# Editing a minibinder against a fly SET domain

A phenylalanine sits beside a β-strand with backbone hydrogen bonds to spare in our target, a SET domain-containing protein from acalyptrate flies. We start with a 63-residue minibinder modelled against this site. Every structure and binding outcome here comes from prediction, and none has been measured.

Target: METHHDGGVGRLRTKEKILRGAFICEYAGELLTTSEATRRLKINEELGWMNYVLVLNEHTSEQKQQVTIVDPSRRGNIGRYLNHSCEPNCQIAAVRIDCPLPKIGIFAGRDIPAWEELCFHYGGEGQYKKVNNGKNCLCAAATCTGFMPNTEIGE

Starting binder: GYQIAVYKRKDIIEMRIYNKKGKLLAVYVANKKGSKRSKILYKRILSIRKKLKKGELPFYILI

Predicted complex (target, then binder):
Amino acid sequence: METHHDGGVGRLRTKEKILRGAFICEYAGELLTTSEATRRLKINEELGWMNYVLVLNEHTSEQKQQVTIVDPSRRGNIGRYLNHSCEPNCQIAAVRIDCPLPKIGIFAGRDIPAWEELCFHYGGEGQYKKVNNGKNCLCAAATCTGFMPNTEIGE
Amino acid sequence: GYQIAVYKRKDIIEMRIYNKKGKLLAVYVANKKGSKRSKILYKRILSIRKKLKKGELPFYILI
Repeated sequence: METHHDGGVGRLRTKEKILRGAFICEYAGELLTTSEATRRLKINEELGWMNYVLVLNEHTSEQKQQVTIVDPSRRGNIGRYLNHSCEPNCQIAAVRIDCPLPKIGIFAGRDIPAWEELCFHYGGEGQYKKVNNGKNCLCAAATCTGFMPNTEIGE
Repeated sequence: GYQIAVYKRKDIIEMRIYNKKGKLLAVYVANKKGSKRSKILYKRILSIRKKLKKGELPFYILI
């Protein structure tokens, strides 16, 4: 996978065809408490810095939700470069190997041709949300409303 | 209502959980030669696989 800058926007593309369901990469970063995440988002807004915070919501049994917050801005991987699309080719899922804390995995939601840009929906349909600073969506998808989801953490 | 897929390759077992719309929700990976926790998870996923062969759909599982 390679990052390409087109018109000042970084775009992560695959070199090879990726089959539906394949693991692509982790959305890796620092695990934060809610208070730490709120503080960083406030600072980023004040300084005009990009947000990469992803909030994963999981439902346990009949009890409360389990929330995992990942911030790749200081320590992260290539996963933070996936852009939003209203018609994405990737999806997010919790991955547990031998730890009760989940990793955030990025998976192909369909077959992805070589050199196609990798993207996921930042709204997450209630399972997660990626906080972002943009108000306009430029994904050019046919179903796009023109607006970015999840512009705030919900304070 | 969840859909569950289990993949077994050599010493590794992977369980994927999907919602009714086919969206991937969670992935569990276990190694039968791994840590104690991984060995326990391996046996639990095998048990779920047997239930899937009987046509039963287990509830959403989080650890």

The binder's third strand pairs with the target's strand, with Leu25, Val27 and Val29 making backbone hydrogen bonds to target Ala94 and Arg96. Binder Arg16, Leu24 and Val27 gather around target Phe107. Each mutant is made from the running best, initially this design.

## Leu25→Met, Val27→Ile, Leu62→Val and Ile63→Trp

With these four edits, the mutant is far less likely to bind, by the model. It cannot be placed reliably, so we have only the old contacts to read. Binder Leu25 rests against target Gln127, and Val27 against target Val95 and Phe107, while positions 62 and 63 have no lasting contact. The strand edits are therefore the likelier cause, conservative as they look.

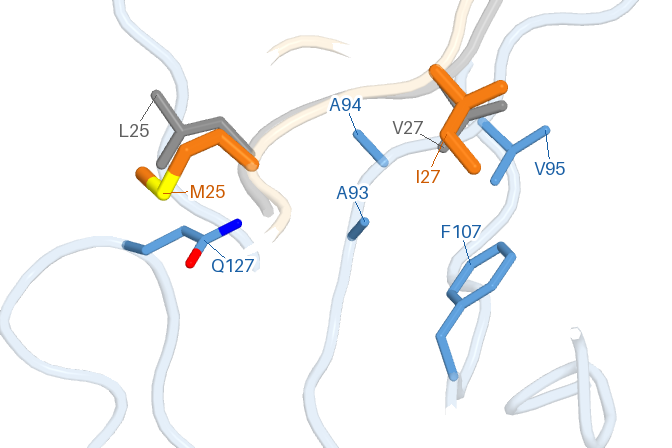
Val27→Ile and Leu25→Met, with old side chains in gray, new ones in orange, and target residues including Val95, Phe107 and Gln127 in blue. Here and below, any dashes link polar atoms that lie close in one sampled model; the discussion ignores those that don't recur across predictions.

## Arg16→Leu and Leu25→Met

Pairing Arg16→Leu with Leu25→Met is predicted to weaken binding sharply. Binder Arg16 lies against target Phe107 and hydrogen-bonds to the backbone of target Gly21, a bond that leucine's side chain cannot make. No dependable complex emerges, and since Leu25→Met is present again, either edit could be responsible.

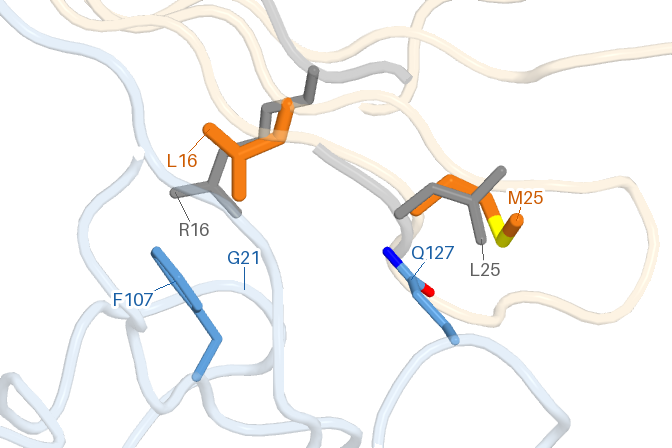
Leu25→Met and Arg16→Leu near target Gly21, Phe107 and Gln127.

## Ala26→Glu, Ser35→Leu and Ile63→Leu

Predicted affinity is essentially unchanged by this trio. Binder Glu26 only grazes target Ala93 and Ala94, as the alanine does. Leu35 gives up a faint contact with target Asp98, and position 63 stays unengaged. The binder shifts, and its Val29 gains a backbone hydrogen bond with target Asp98, for no net benefit. The starting design remains the running best.

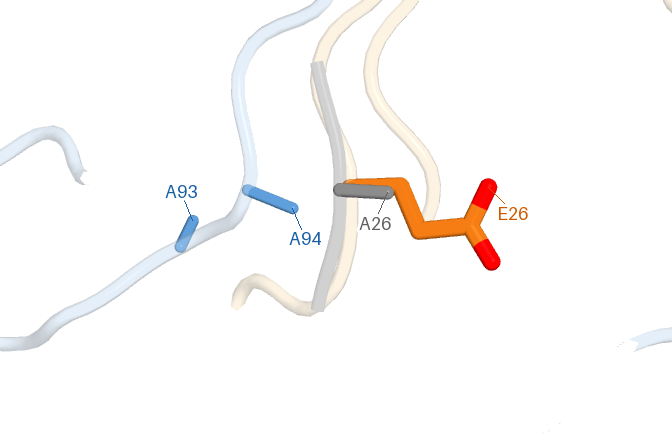
Ala26→Glu beside target Ala93 and Ala94.

## Arg16→Glu and Ser35→Asn

The mutant carrying Arg16→Glu and Ser35→Asn badly underperforms in silico, and its placement is uncertain. Binder position 35 has just tolerated leucine, so suspicion falls on position 16. Arginine can lay its flat, cationic end against a ring such as target Phe107 and donate hydrogen bonds to a backbone carbonyl. The shorter, negative glutamate suits neither role.

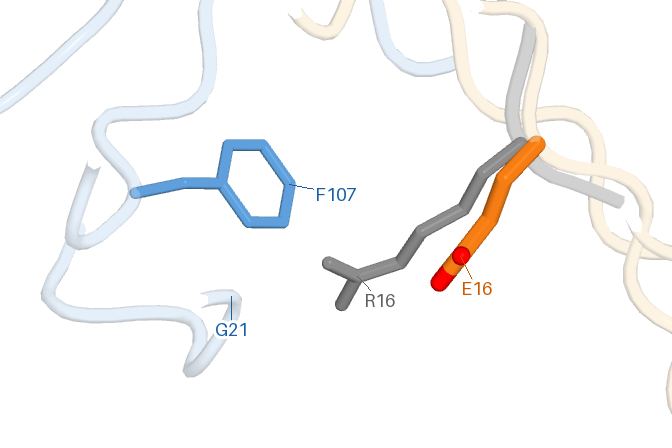
Arg16→Glu with target Gly21 and Phe107.

## Ala26→Ser and Leu62→Lys

The modelled interface improves with Ala26→Ser and Leu62→Lys, and this mutant becomes the running best. Binder Ser26 sits more snugly against target Ala94, and binder Arg37 picks up a contact with target Pro100. Lys62 has no steady partner, though a charged side chain may suit an exposed tail better than leucine. We cannot apportion the gain between the edits.

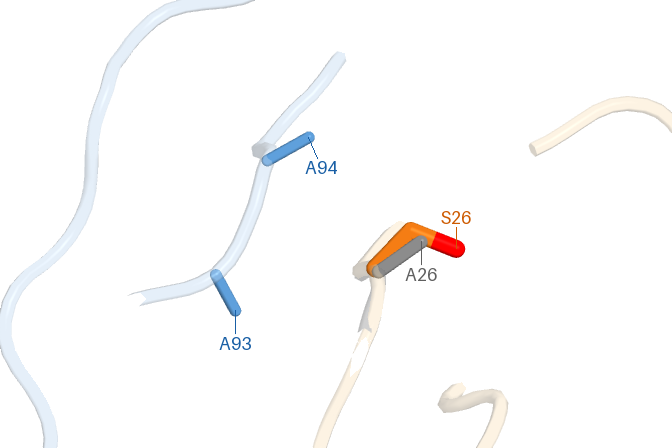
Ala26→Ser next to target Ala93 and Ala94.

## Gly22→Thr and Val27→Tyr

Predicted affinity is far lower with Gly22→Thr and Val27→Tyr. The model finds no convincing placement, plausibly because tyrosine is too large for the space binder Val27 occupies against target Val95 and Phe107. Binder Gly22 only skims target Arg20, but threonine could also strain its loop, since glycine allows backbone angles that branched residues resist.

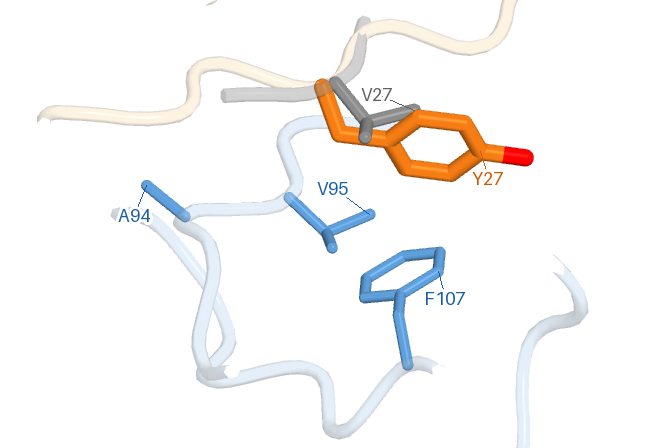
Val27→Tyr, superimposed on the earlier design's pose, with target Ala94, Val95 and Phe107.

## Lys23→Asn and Ile63→Val

Together, Lys23→Asn and Ile63→Val are predicted to strengthen binding, and both are carried forward. Binder Lys23 makes a salt bridge with target Glu125 and a hydrogen bond to target Gln127, whereas Asn23 merely brushes target Gln91 and Glu125. However, binder Lys21 takes over the salt bridge, which may offset the loss. Val63 has no persistent contact, so the net gain is not fully explained.

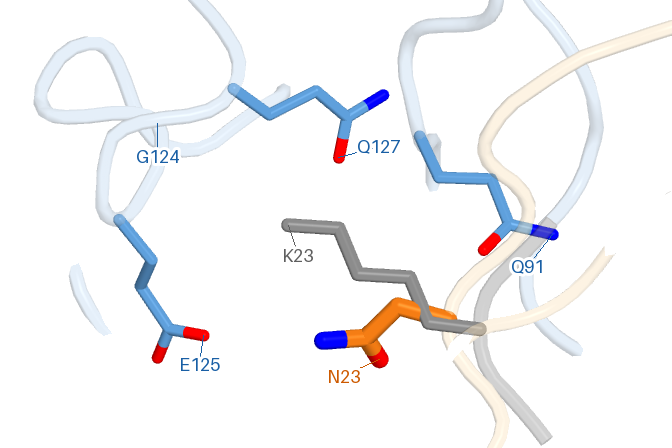
Lys23→Asn among target Gln91, Glu125 and Gln127.

## Ser26→Leu and Val27→Glu

By the model, Ser26→Leu with Val27→Glu makes binding much less likely. There is no trustworthy new pose, but the old one would press the charge of binder Glu27 against hydrophobic target Val95 and Phe107, where shedding water should be costly. Leucine also adds bulk where binder Ser26 lightly meets target Glu58, Ala93 and Ala94.

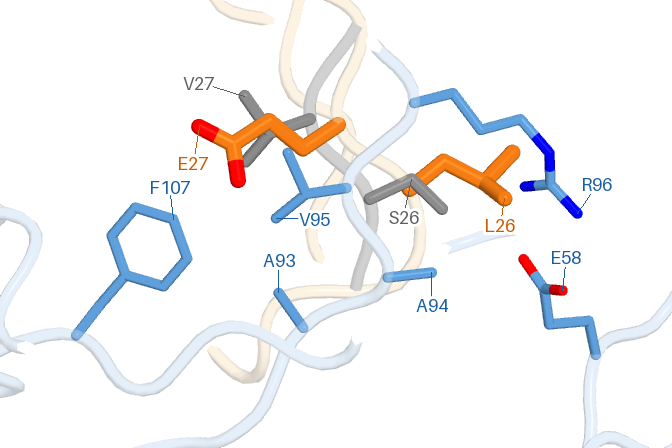
Val27→Glu and Ser26→Leu, overlaid on the earlier pose, near target Glu58, Ala94, Val95 and Phe107.

## Leu24→His, Leu25→Tyr, Val29→Ile and Ser38→His

The modelled interface deteriorates severely under these four edits, leaving no reliable complex. Binder Leu24 nestles against target Ala93 and Phe107, and Leu25 against target Gln127, so rigid, more polar rings may fit poorly. But binder Val29 also contacts target Ile97, and Ser38 hydrogen-bonds to target Asp98, so no edit can be singled out.

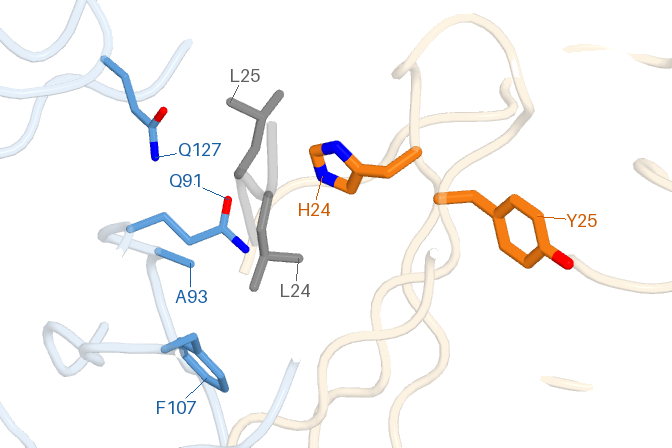
Leu25→Tyr and Leu24→His, overlaid on the earlier pose, with target Gln91, Ala93, Phe107 and Gln127.

## Met15→Leu, Val29→Ile, Asn31→Arg and Arg37→Tyr

This quadruple mutant outperforms the running best in silico and replaces it. The changes converge on the target's Asp98 loop. Where binder Arg37 meets only Asp98, the broad ring of Tyr37 covers target Asp98, Cys99 and Pro100, and aromatic faces generally sit well on proline. Binder Ile29 keeps the valine's contacts and adds a backbone hydrogen bond with target Asp98, while Arg31 gains a salt bridge and a backbone hydrogen bond there.

Binder Leu15 stays out of the interface. Elsewhere in the binder, Ser38 rearranges its bonding to target Asp98, and Leu24 and Ser35 each lose a hydrogen bond. Fuller coverage of the loop probably outweighs those losses.

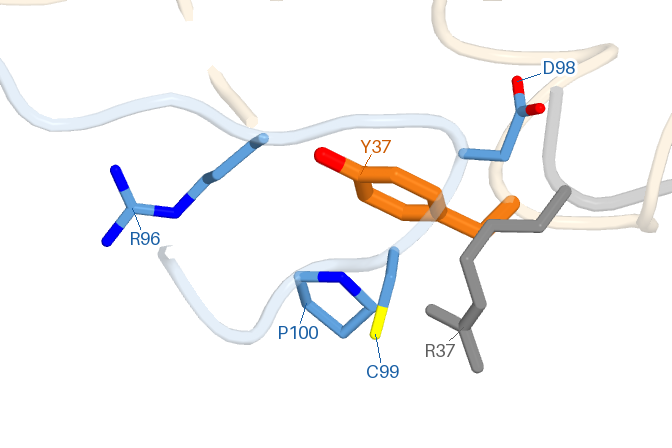
Arg37→Tyr alongside target Asp98, Cys99 and Pro100.

## Ile12→Val, Ile48→Asn and Phe59→Ser

Predicted affinity is much higher with Ile12→Val, Ile48→Asn and Phe59→Ser, giving a new running best. The binder's tail now engages. Ser59 settles against target Glu62, where the phenylalanine has no stable contact, and binder Lys62 lies along target Thr60 and Gln66, hydrogen-bonding to the latter. Binder Arg31 loses its backbone hydrogen bond to target Asp98.

Neither Val12 nor Asn48 of the binder holds a target contact. Removing hydrophobic bulk may free the tail to reposition, an effect to which any of the three edits could contribute.

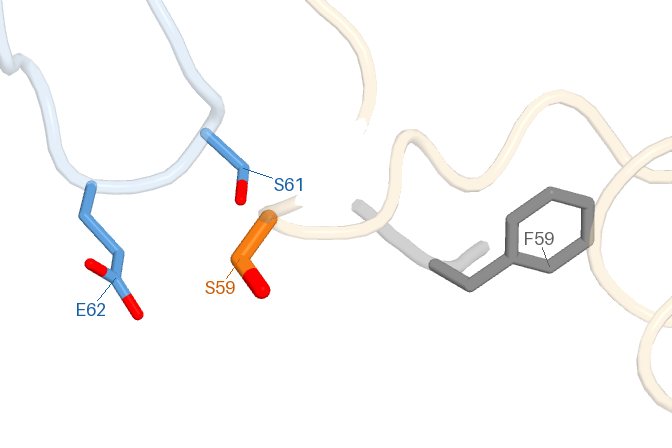
Phe59→Ser near target Ser61 and Glu62, with the old binder superimposed on the new pose.

## Arg16→Ile and Asn23→Tyr

Combining Arg16→Ile and Asn23→Tyr is predicted to weaken binding greatly. Binder Tyr23 gains contact with target Gln91 and Glu125, but binder Lys21 loses its salt bridge to that glutamate. Meanwhile, Ile16 keeps neither of the arginine's contacts with target Gly21 and Phe107. This fits the other replacements of binder Arg16, suggesting that its reach and hydrogen bonding matter.

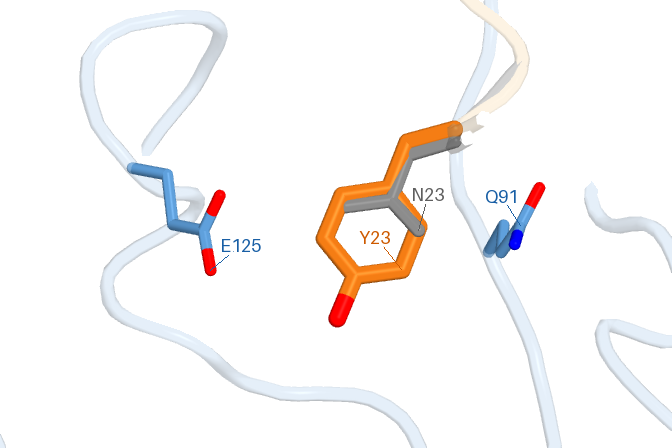
Asn23→Tyr beside target Gln91 and Glu125.

## Leu24→Thr and Val27→Thr

With Leu24→Thr and Val27→Thr, the mutant is less likely to bind, by the model. The backbone hydrogen bonds at both positions survive, and binder Asn23 draws closer to target Gln91. Yet both threonines lose target Phe107, and Thr27 also loses target Val95. Threonine is nearly valine's shape, with a hydroxyl replacing a methyl, so this patch appears to want nonpolar surface as well as strand pairing.

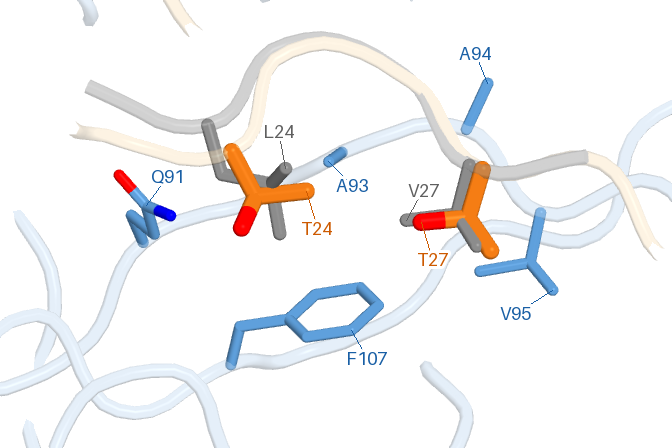
Val27→Thr and Leu24→Thr with target Gln91, Ala93, Val95 and Phe107.

## Leu24→Ala, Leu25→Phe, Arg31→Asn and Tyr37→Phe

In silico, this set of edits underperforms by a wide margin, and the binder has no well-defined position. Alanine removes most of the side chain that binder Leu24 presents to target Gln91, Ala93 and Phe107, while Phe25 may crowd target Gln127. The other edits look milder, since binder Arg31 makes only glancing contact in the running best and Phe37 retains a ring.

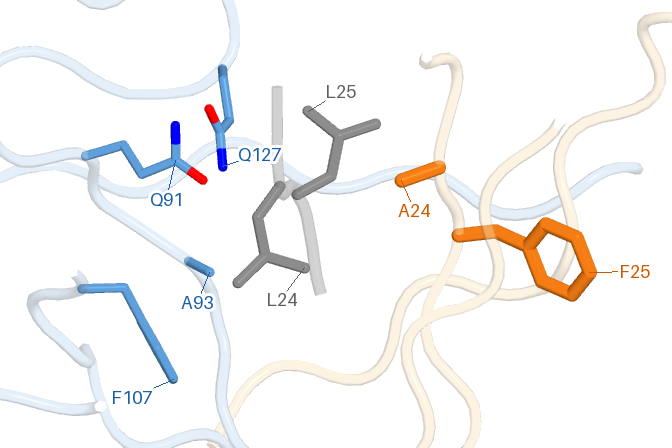
Leu24→Ala and Leu25→Phe, placed on the earlier pose, near target Gln91, Ala93, Phe107 and Gln127.

## Tyr28→Phe and Tyr37→Lys

With Tyr28→Phe and Tyr37→Lys, the modelled interface deteriorates markedly. Binder Phe28 still leans on target Arg96 but, lacking the hydroxyl, loses the hydrogen bond to it. Flexible Lys37 just reaches target Pro100, where the tyrosine spans Asp98 to Pro100. Binder Ser35 also loses its hydrogen bond to the target's Asp98 backbone. Either edit could be costly.

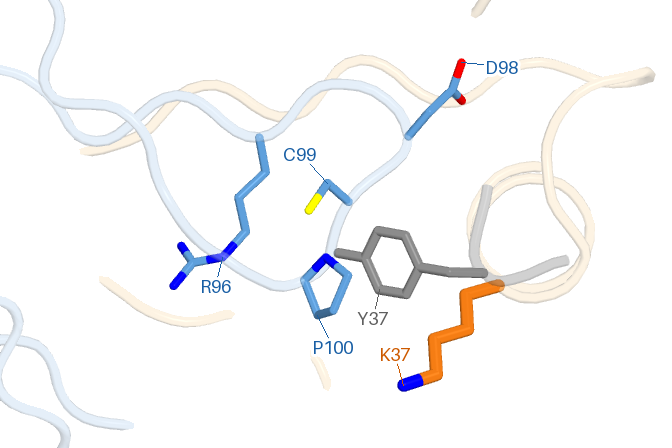
Tyr37→Lys by target Arg96, Asp98, Cys99 and Pro100.

## Ser26→Met, Ser35→His and Ser59→Thr

Replacing these three serines leaves predicted affinity far lower. Binder Met26 makes fuller contact with target Ala94, but His35 drops the hydrogen bond to the target's Asp98 backbone. In the binder's tail, Thr59 parts from target Glu62, and Lys62 no longer lies against target Gln66. Larger side chains may disturb these loops, although position 35 accepts leucine in the starting design, where its hydrogen bond is absent.

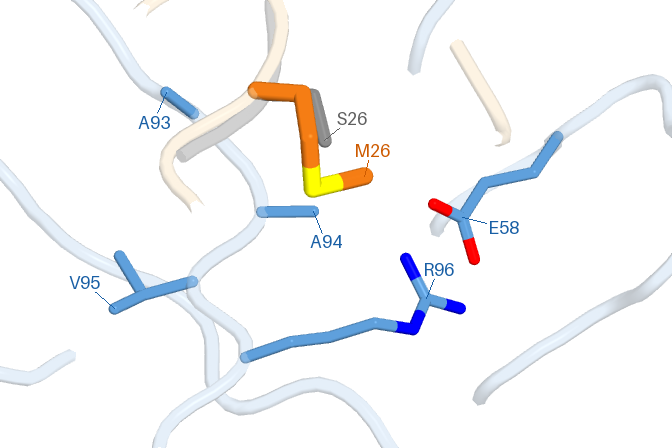
Ser26→Met amid target Glu58, Ala94 and Arg96.

## Tyr28→Phe, Tyr37→Leu and Val63→Pro

The model makes binding far less likely with Tyr28→Phe, Tyr37→Leu and Val63→Pro. Binder Phe28 again lacks the hydrogen bond to target Arg96, and Leu37 leaves the target's loop. In the running best, binder Val63 pairs backbone to backbone with target His59. Proline, which has no amide hydrogen, loses that pairing and meets target Arg96 instead. Hydrogen bonds from binder Ile29, Ser35 and Lys62 also disappear, so the damage is too widespread to assign.

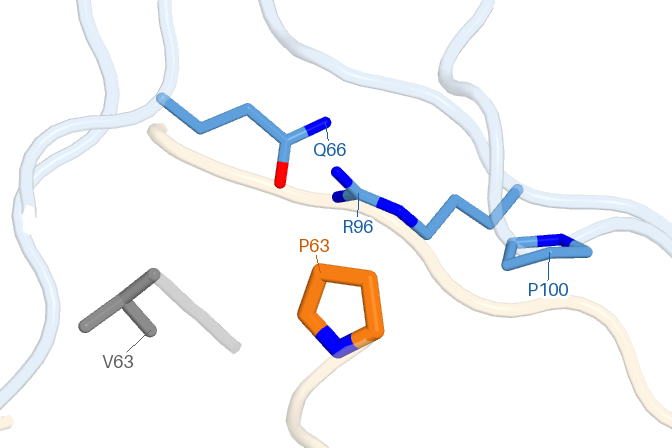
Val63→Pro near target Gln66, Arg96 and Pro100, with the old binder superimposed on the new pose.

## The overall best design

The best design is the mutant that adds Ile12→Val, Ile48→Asn and Phe59→Ser. It inherits Met15→Leu, Lys23→Asn, Ala26→Ser, Val29→Ile, Asn31→Arg, Arg37→Tyr, Leu62→Lys and Ile63→Val. It far outperforms the start in silico, and its interface is predicted with confidence.

Final binder: GYQIAVYKRKDVIELRIYNKKGNLLSVYIARKKGSKYSKILYKRILSNRKKLKKGELPSYIKV

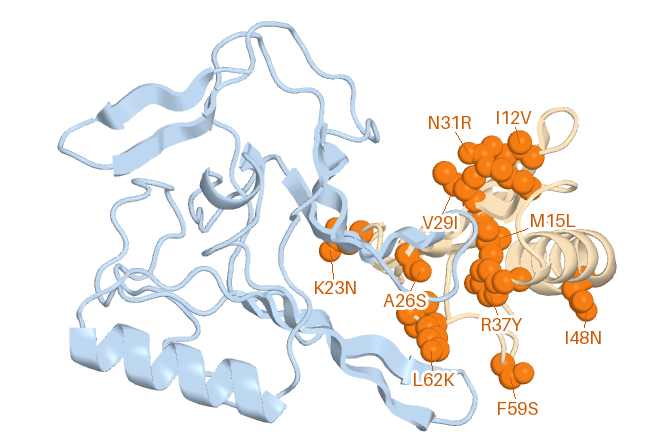
The final complex, with the target pale blue, the binder pale orange, and side chains that differ from the start as orange spheres.

## What this target wants

The predictions favor a binder strand that pairs with target Ala94, Arg96 and Asp98 through positions 25, 27 and 29. They favor leucine at 25 and accept valine or isoleucine at 29. Around target Phe107, they prefer the binder's aliphatic Leu24 and compact Val27, together with Arg16, which also reaches the target's Gly21 backbone.

Further out, they favor binder Tyr28 for hydrogen bonding to target Arg96, Tyr37 across the target's Asp98–Pro100 loop with serines at 35 and 38 nearby, and a lysine near target Glu125. Serine suits binder position 26, and a tail bearing Ser59, Lys62 and Val63 extends the interface to target Glu62, Gln66 and His59.

Because the edits always come in groups, these single-position preferences remain inferences. Taken together, the predictions argue against replacing binder Arg16, Leu25, Tyr28 or Tyr37, making position 24 small or polar, adding bulk, polarity or charge at 27, and putting proline where the tail's backbone pairs with the target.